Editing a nanobody against an acyl-CoA thioesterase

The target is an acyl-CoA thioesterase from Actinomycetota, or possibly one domain of it: MAFHYQFRPRYIDCDAQKVMHNANYLAYVDDAVDCFFRSRLGGFEEVGFDAMVKKATVEWQAPARMHDIVDCDVRISRWGNTSFDVEVVGTIHGEPCFTAFVVNVSTTPGAPVPTPVPEHVRAALSE

The starting nanobody, numbered sequentially along the chain, is: DVQLVESGGGLVQPGGSLRLSCAASESILALTNIAWYRQGPGEQRELVAVITNKPGIAYADSVKGRFTISRDNAKNMVYLLMSNLRPEDTAVYYCNRLRPGPWGQGTQVTVSS

Here is the predicted structure of the unmutated complex.
């Protein structure tokens, strides 16, 4: 079941044609992924988990415009041993807008060292 | 440094509506990621709605389509408009930062006929 997040591009996010700058999608993608983690896991330190972004990609299908309501579905798209991918699919009125993939590396809190994804974390994020 | 105070709870019949308020003690509320949480009898506290400073909005599946979170920066307020309430929405509701600080007393919402 996907986690749902929503945003509306601001004036500052857009160019003179009121079209969202391509680089600004990542700020919202990062926010959506953080909300997803916080919703499913709560406090990271309390569950012995942290994550670092290794790679992020965005594929655009149609431009978002100022004041559009962009609906995002967030889910885990791949599990590795020390890594996992988060997919964010954005739509506007149900029509494709963008798809983003964020590769995360599982770490322990305060330590940027890759560690296997804890089973309780894998279970919580897969719901 | 931001103190948050919940209000607006009460007793309401199934299908009813309530608006909860989260009042901030500081004018920096617009820069803060705020969430509403709830804790029902014998249950763990769960996140129900988020409004971030990007801004972004997210809802728990159990309340999506029924609850609306909003922010009024001029009044230093965050609101949770709850519609079509159900008995399972009965809980103490709390507002806090998305990365929570100390919990307030909360505001009780009871949905019962």

Every structure and binding outcome here is a prediction, with no measurement behind it.

Should K54Y+R99H be avoided? Yes, predicted binding drops from that of the starting design, our reference. In CDR2, Tyr54 keeps the lysine's backbone hydrogen bond to the target's Arg10 and its contacts with Tyr28 and Asp31, and adds Ala27. In CDR3, Arg99 forms a salt bridge with target Asp34 but lies near the like-charged Arg38, whereas His99 hydrogen-bonds to both. These contacts do not reveal which edit is costly.

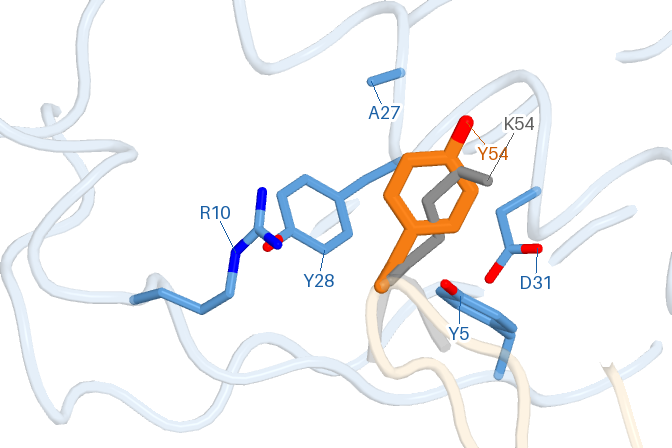
K54Y near target Arg10, Ala27, Tyr28 and Asp31, with the old side chain gray, the new one orange and the target's residues blue. Here and below, any dashes link polar atoms that lie close in one sampled model; the text goes by what most predictions agree on, which may be fewer bonds.

Is P55I+R99Y likely to harm binding? Yes, the predicted loss is large, and the nanobody has no reliable position on the target. In the reference, Pro55 of CDR2 rests against target Arg10. Isoleucine removes proline's restraint on the backbone, while tyrosine cannot supply Arg99's salt bridge to target Asp34. Either could matter.

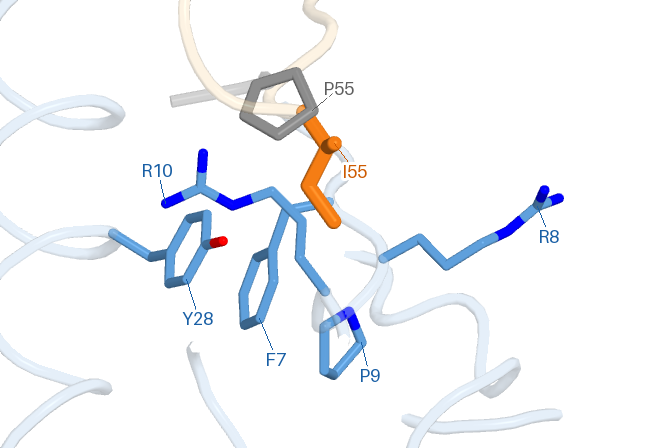
P55I near target Phe7, Arg10 and Tyr28.

Does G56R+I57A weaken or strengthen binding? It greatly weakens it in the prediction, leaving the binding mode uncertain. Gly56 of CDR2 only grazes the target's Tyr5, Gln6 and Asp31, but its neighbor Ile57 makes a backbone-to-backbone hydrogen bond with Gln6, on a target strand. Where backbones come that close, an arginine may find no room, though the smaller Ala57 could also contribute.

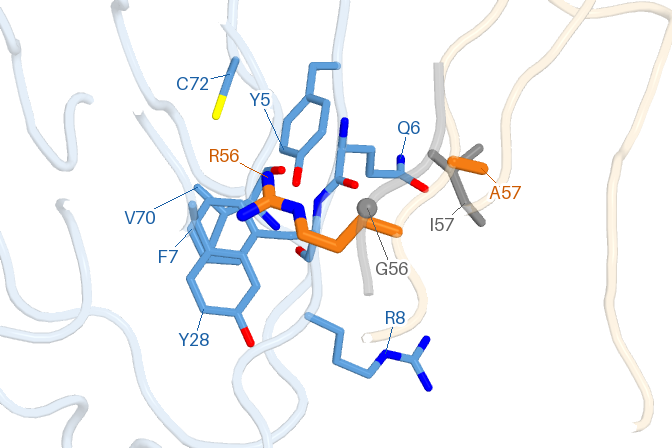
G56R+I57A laid onto the reference pose, near target Tyr5, Gln6, Phe7 and Tyr28.

What does V50I+G56I do to binding? It severely impairs predicted binding, and no dependable complex emerges. Val50 in CDR2 just brushes Cys35 on a target helix, and Gly56 just brushes the strand. Enlarging both might seem a way to fill gaps, but a light contact does not imply empty space.

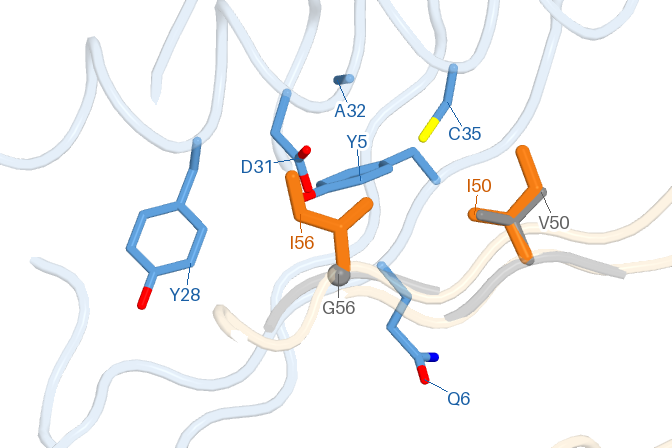
V50I+G56I laid onto the reference pose, near target Tyr5, Gln6, Asp31 and Cys35.

Should I57L+L98F be avoided? Not necessarily; predicted binding is about the same. Leu57 keeps the bond to target Gln6, as it can when only backbone atoms are involved. In CDR3, Leu98 lies against target Arg38, and Phe98 extends that contact to Cys35 and Ser39, while the nanobody's Pro100 now meets target Gly42. The broader contact brings no clear gain, so the reference stays.

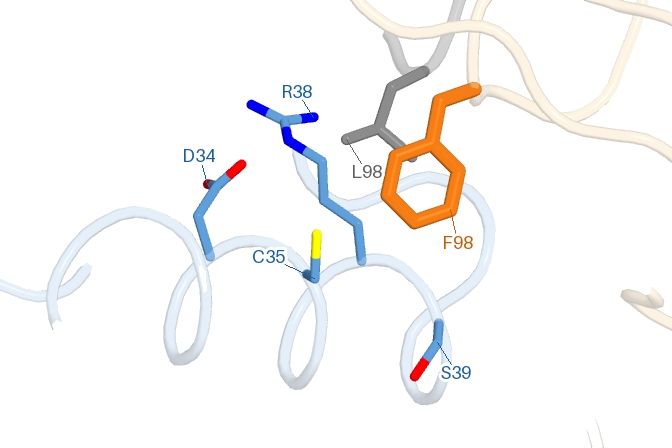
L98F near target Cys35, Arg38 and Ser39.

Is T52S+G56S likely to be harmful? Yes, very much so in the prediction, with no settled pose. Thr52 in CDR2 hydrogen-bonds to target Asp31 and sits snugly against it. Serine retains the hydroxyl but lacks the methyl, and position 56 gains a side chain. Even small edits can apparently unsettle this stretch.

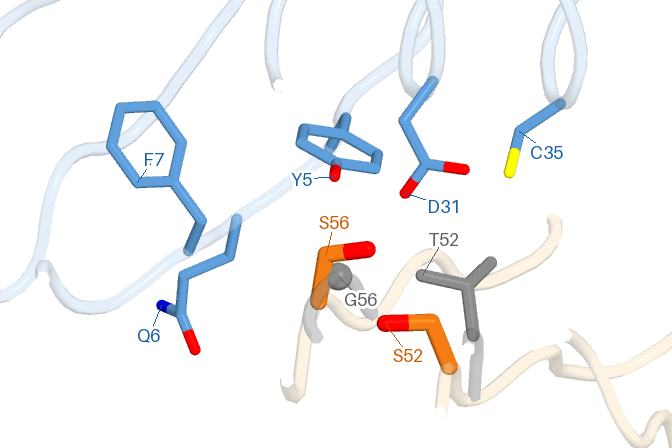
T52S+G56S laid onto the reference pose, near target Tyr5, Gln6 and Asp31.

Does G56M+R99Y weaken or strengthen binding? Predicted binding weakens sharply, and the nanobody cannot be placed with confidence. Methionine is flexible, yet still puts bulk where glycine has none, beside target Tyr5 and Gln6. Tyr99 again gives up the charge that pairs with target Asp34, so the blame cannot be divided.

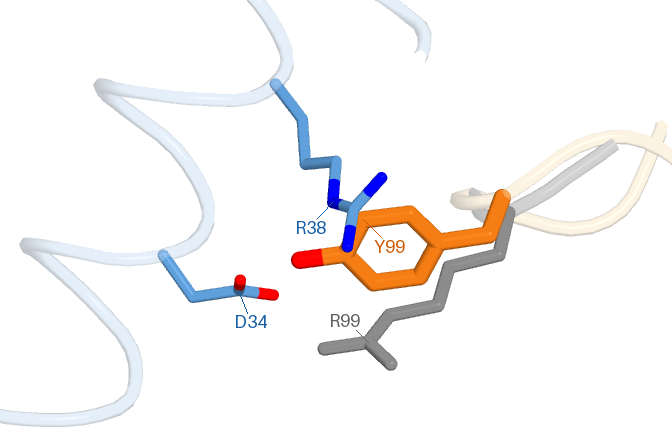
R99Y laid onto the reference pose, near target Asp34 and Arg38.

What does G56L+L98F do to binding? It impairs it badly in the model, which finds no trustworthy arrangement. Recall that Phe98 sits against the target's Cys35, Arg38 and Ser39 without net harm when paired with Leu57. Suspicion therefore falls on Leu56. Glycine allows both a close approach and unusual backbone angles, and this loop may need either.

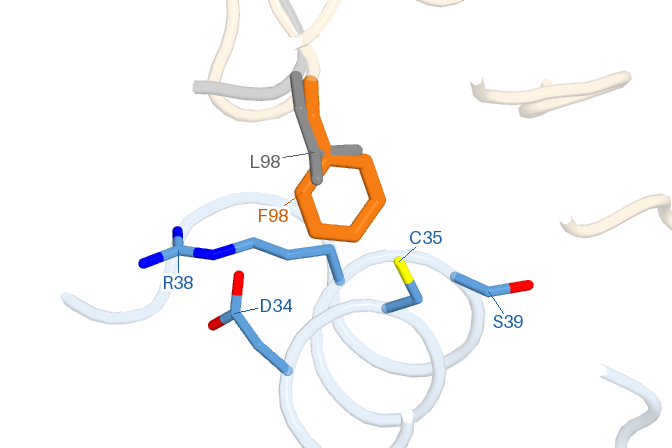
L98F laid onto the reference pose, near target Cys35, Arg38 and Ser39.

Should A58Y+R99N be avoided? Yes, predicted binding drops steeply and the pose becomes unreliable. Ala58 in CDR2 fits against Phe3 on the target strand, where a tyrosine ring might be too large. Asn99 is shorter than arginine and uncharged, so it cannot keep the salt bridge to target Asp34. Neither effect is isolated.

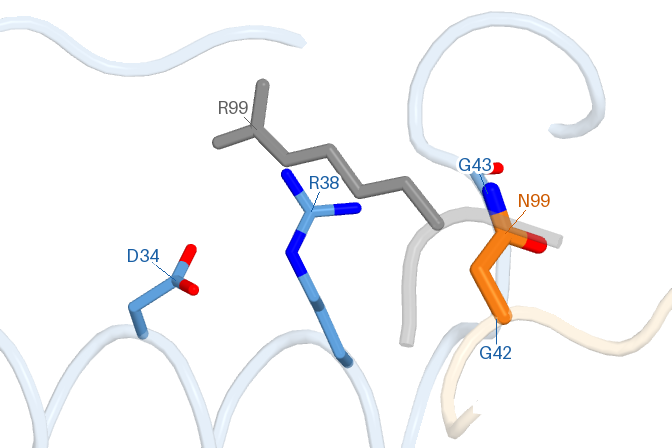
R99N near target Asp34, Arg38, Gly42 and Gly43.

Is G56N+L98K likely to harm binding? Yes, the computed result is far worse, with no well-defined complex. Asparagine can often stand in for glycine in turns, but it still needs space beside the target strand. Lys98 meanwhile puts a positive charge where leucine lies against the target's positive Arg38, a plausible source of repulsion.

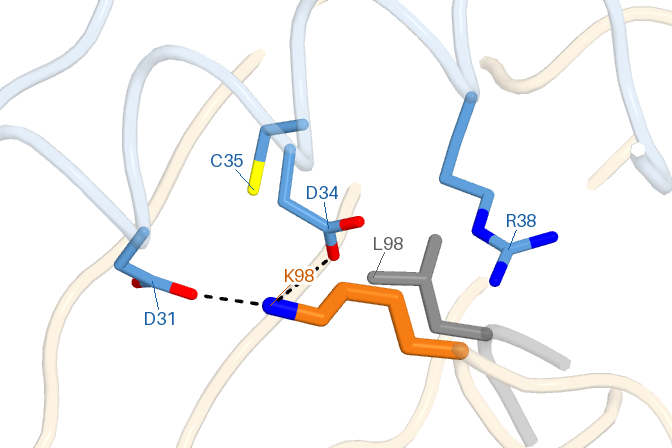
L98K near target Asp31, Asp34, Cys35 and Arg38.

Does K54H+I57V weaken or strengthen binding? It weakens predicted binding greatly. Yet His54 keeps the backbone bond to target Arg10 and the contacts with Tyr28 and Asp31, and adds Ala27. Val57 keeps its backbone bond to target Gln6 and gains contact with that residue. The contacts do not explain the loss, although this is the second losing variant with a ring at position 54.

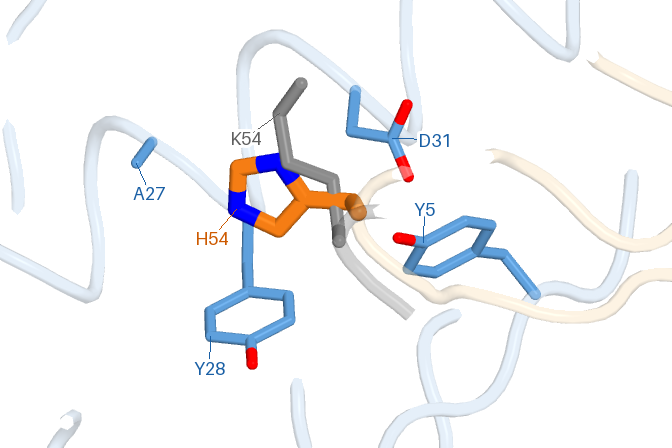
K54H near target Tyr5, Ala27, Tyr28 and Asp31.

What does T52P+L98I do to binding? It strongly impairs predicted binding, leaving the nanobody's placement in doubt. Proline has no hydroxyl to continue Thr52's hydrogen bond to target Asp31, and it constrains the CDR2 backbone. That seems the more disruptive edit, but Ile98 also reshapes the side chain facing target Arg38.

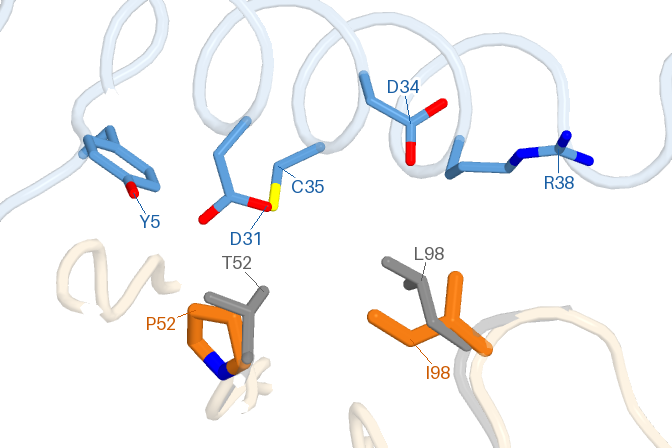
T52P+L98I laid onto the reference pose, near target Asp31, Cys35 and Arg38.

Should N33D+K54L be avoided? No, it boosts predicted binding, and this design becomes the reference. Asn33 in CDR1 has no steady target contact, whereas Asp33 lies against target Arg38 and forms a salt bridge with it. Leu54 retains the lysine's contacts with target Arg10, Tyr28 and Asp31, suggesting that they need no positive charge. Elsewhere, Val50 settles against target Cys35, Pro55 leaves target Arg10, and Arg99 no longer sits near the like-charged Arg38. The new salt bridge is an attractive explanation, but the edits share the credit.

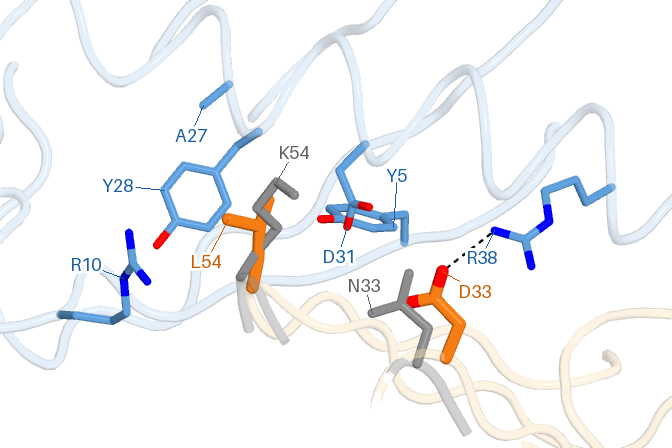
N33D+K54L near target Arg10, Tyr28, Asp31 and Arg38.

Is D33N+G56S likely to be harmful? Yes, predicted binding falls far below the new reference, and no convincing pose remains. Restoring Asn33 removes the charge that pairs with target Arg38. But Ser56 also adds a side chain beside the target strand, so this step cannot tell us what the salt bridge alone is worth.

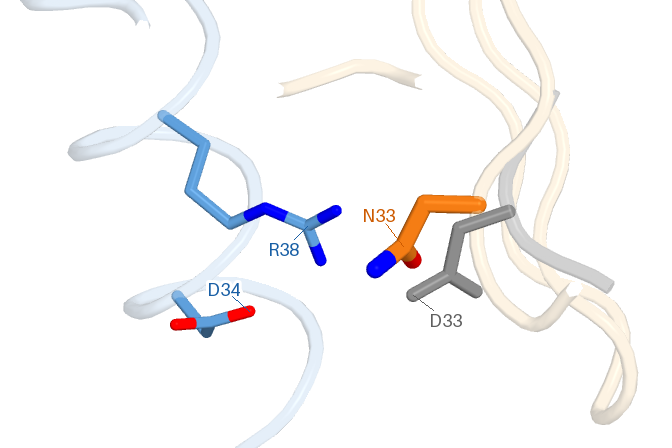
D33N laid onto the reference pose, near target Asp34 and Arg38.

Does Y59D+L98I weaken or strengthen binding? It weakens it in the prediction. Position 59 in CDR2 only skims target His4, before and after. Ile98 touches target Cys35 and Arg38 but lacks the backbone hydrogen bond to Arg38 that Leu98 makes in this reference. Asp33 loses its salt bridge, Val50 leaves target Cys35, and Arg99 again nears target Arg38. A disturbed fit around that arginine may explain the drop.

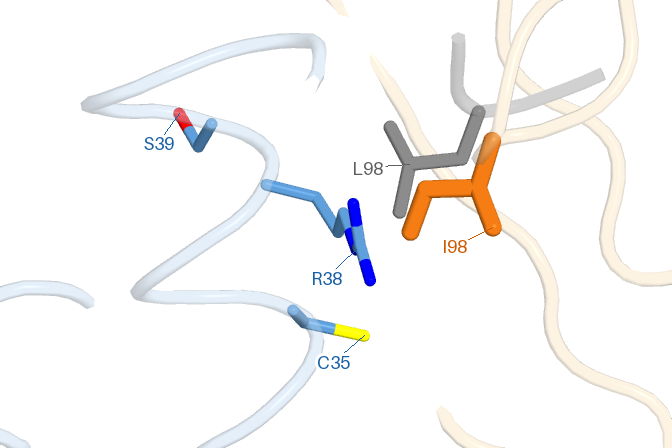
L98I near target Cys35, Arg38 and Ser39.

What does P55D+R99G do to binding? It enhances predicted binding, and both edits are carried forward. Pro55 by now only grazes target Tyr5, Phe7 and Tyr28, and Asp55 only grazes Gln6. Arg99 has no steady target contact in this reference, so there is no salt bridge to sacrifice, and Gly99 lightly meets the target's Gly42 and Gly43. Asp33 keeps its bridge to target Arg38, though with less close contact. Shedding an idle side chain may help CDR3 approach, but these faint contacts leave the cause open.

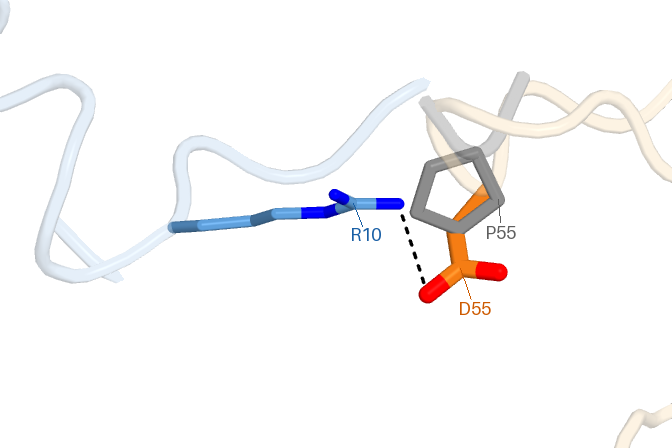
P55D near target Arg10.

Should N53K+P100E be avoided? No, predicted binding improves, giving a new reference. In CDR2, Asn53 brushes target Arg10 and Asp31, and Lys53 brushes only Asp31. In CDR3, Pro100 rests against target Gly43 and Glu46, while Glu100 has no steady contact. The gains appear next door: Leu54 reaches target Ala27, and Gly99 forms a backbone-to-backbone hydrogen bond with target Gly43. Removing proline may free CDR3 to make that bond, though neither edit is tested alone.

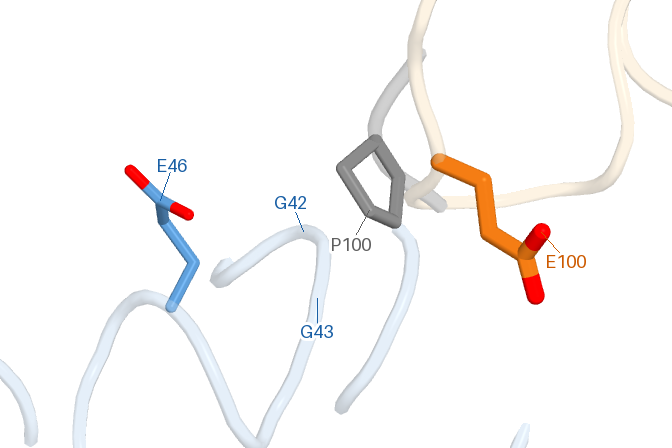
P100E near target Gly42, Gly43 and Glu46.

Is T52E+Y59S likely to harm binding? Yes, heavily in the prediction, with no stable placement found. Thr52 now touches target Cys35 as well as bonding to Asp31. Glutamate would bring a longer, negative side chain up to that aspartate, inviting repulsion. Ser59 removes a ring that scarcely meets target His4 but might support the nanobody's own structure.

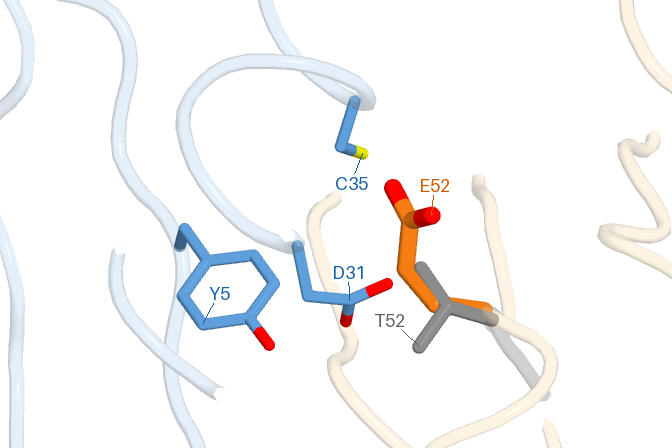
T52E laid onto the reference pose, near target Tyr5, Asp31 and Cys35.

Does T52R+G99D weaken or strengthen binding? It weakens predicted binding, so the reference stands. Arg52 forms salt bridges with target Asp31 and Asp34, but also approaches the positive Arg38. Asp99 loses glycine's backbone bond to target Gly43 and makes no steady contact. Leu54 slips from target Ala27 and Leu98 from target Cys35, although Asp33 escapes the like charge of target Asp31. The new bridges apparently do not repay what is lost.

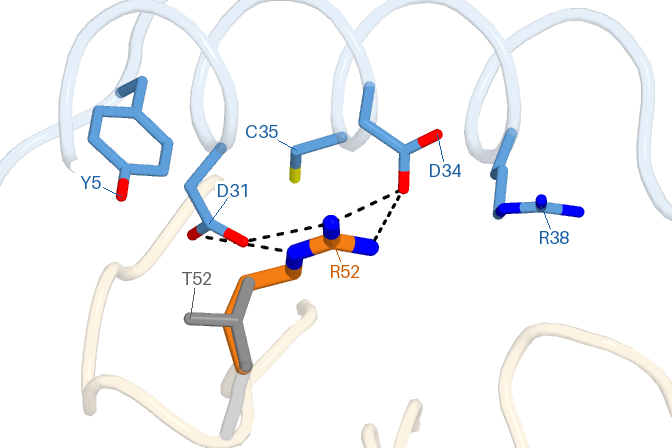
T52R near target Asp31, Asp34, Cys35 and Arg38.

The best design overall carries N33D+N53K+K54L+P55D+R99G+P100E. It is predicted to bind far better than the start, with a confidently modelled interface: DVQLVESGGGLVQPGGSLRLSCAASESILALTDIAWYRQGPGEQRELVAVITKLDGIAYADSVKGRFTISRDNAKNMVYLLMSNLRPEDTAVYYCNRLGEGPWGQGTQVTVSS

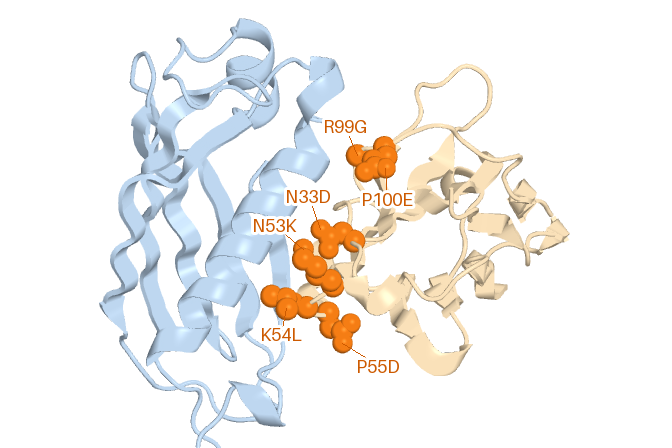
The whole final complex, with the target pale blue, the nanobody pale orange and the side chains that differ from the start as orange spheres.

What, then, does this target want? Along its helical face, the predictions favor an acid at nanobody position 33 to pair with target Arg38, even with the target's Asp31 and Asp34 nearby. They favor a compact hydrogen-bonding residue, Thr52, against target Asp31, and aliphatic side chains around it: Leu54 on target Ala27 and Tyr28, Val50 on Cys35, and Leu98 on Cys35 and Arg38. The framework's Leu47 covers target Ser39.

At the edges, the predictions favor close backbone approaches. Ile57 bonds to target Gln6, flanked by the small Gly56 and by Ala58 against target Phe3, while Gly99 bonds to target Gly43. Lys53, Asp55 and Glu100 accompany the gains without firm contacts of their own.

Above all, the predictions argue against replacing Gly56, since every variant that does so fares far worse. They also discourage replacing Thr52, putting rings at position 54, and bringing positive charge up to target Arg38. Because the edits all come in pairs, each of these lessons about a single position remains an inference.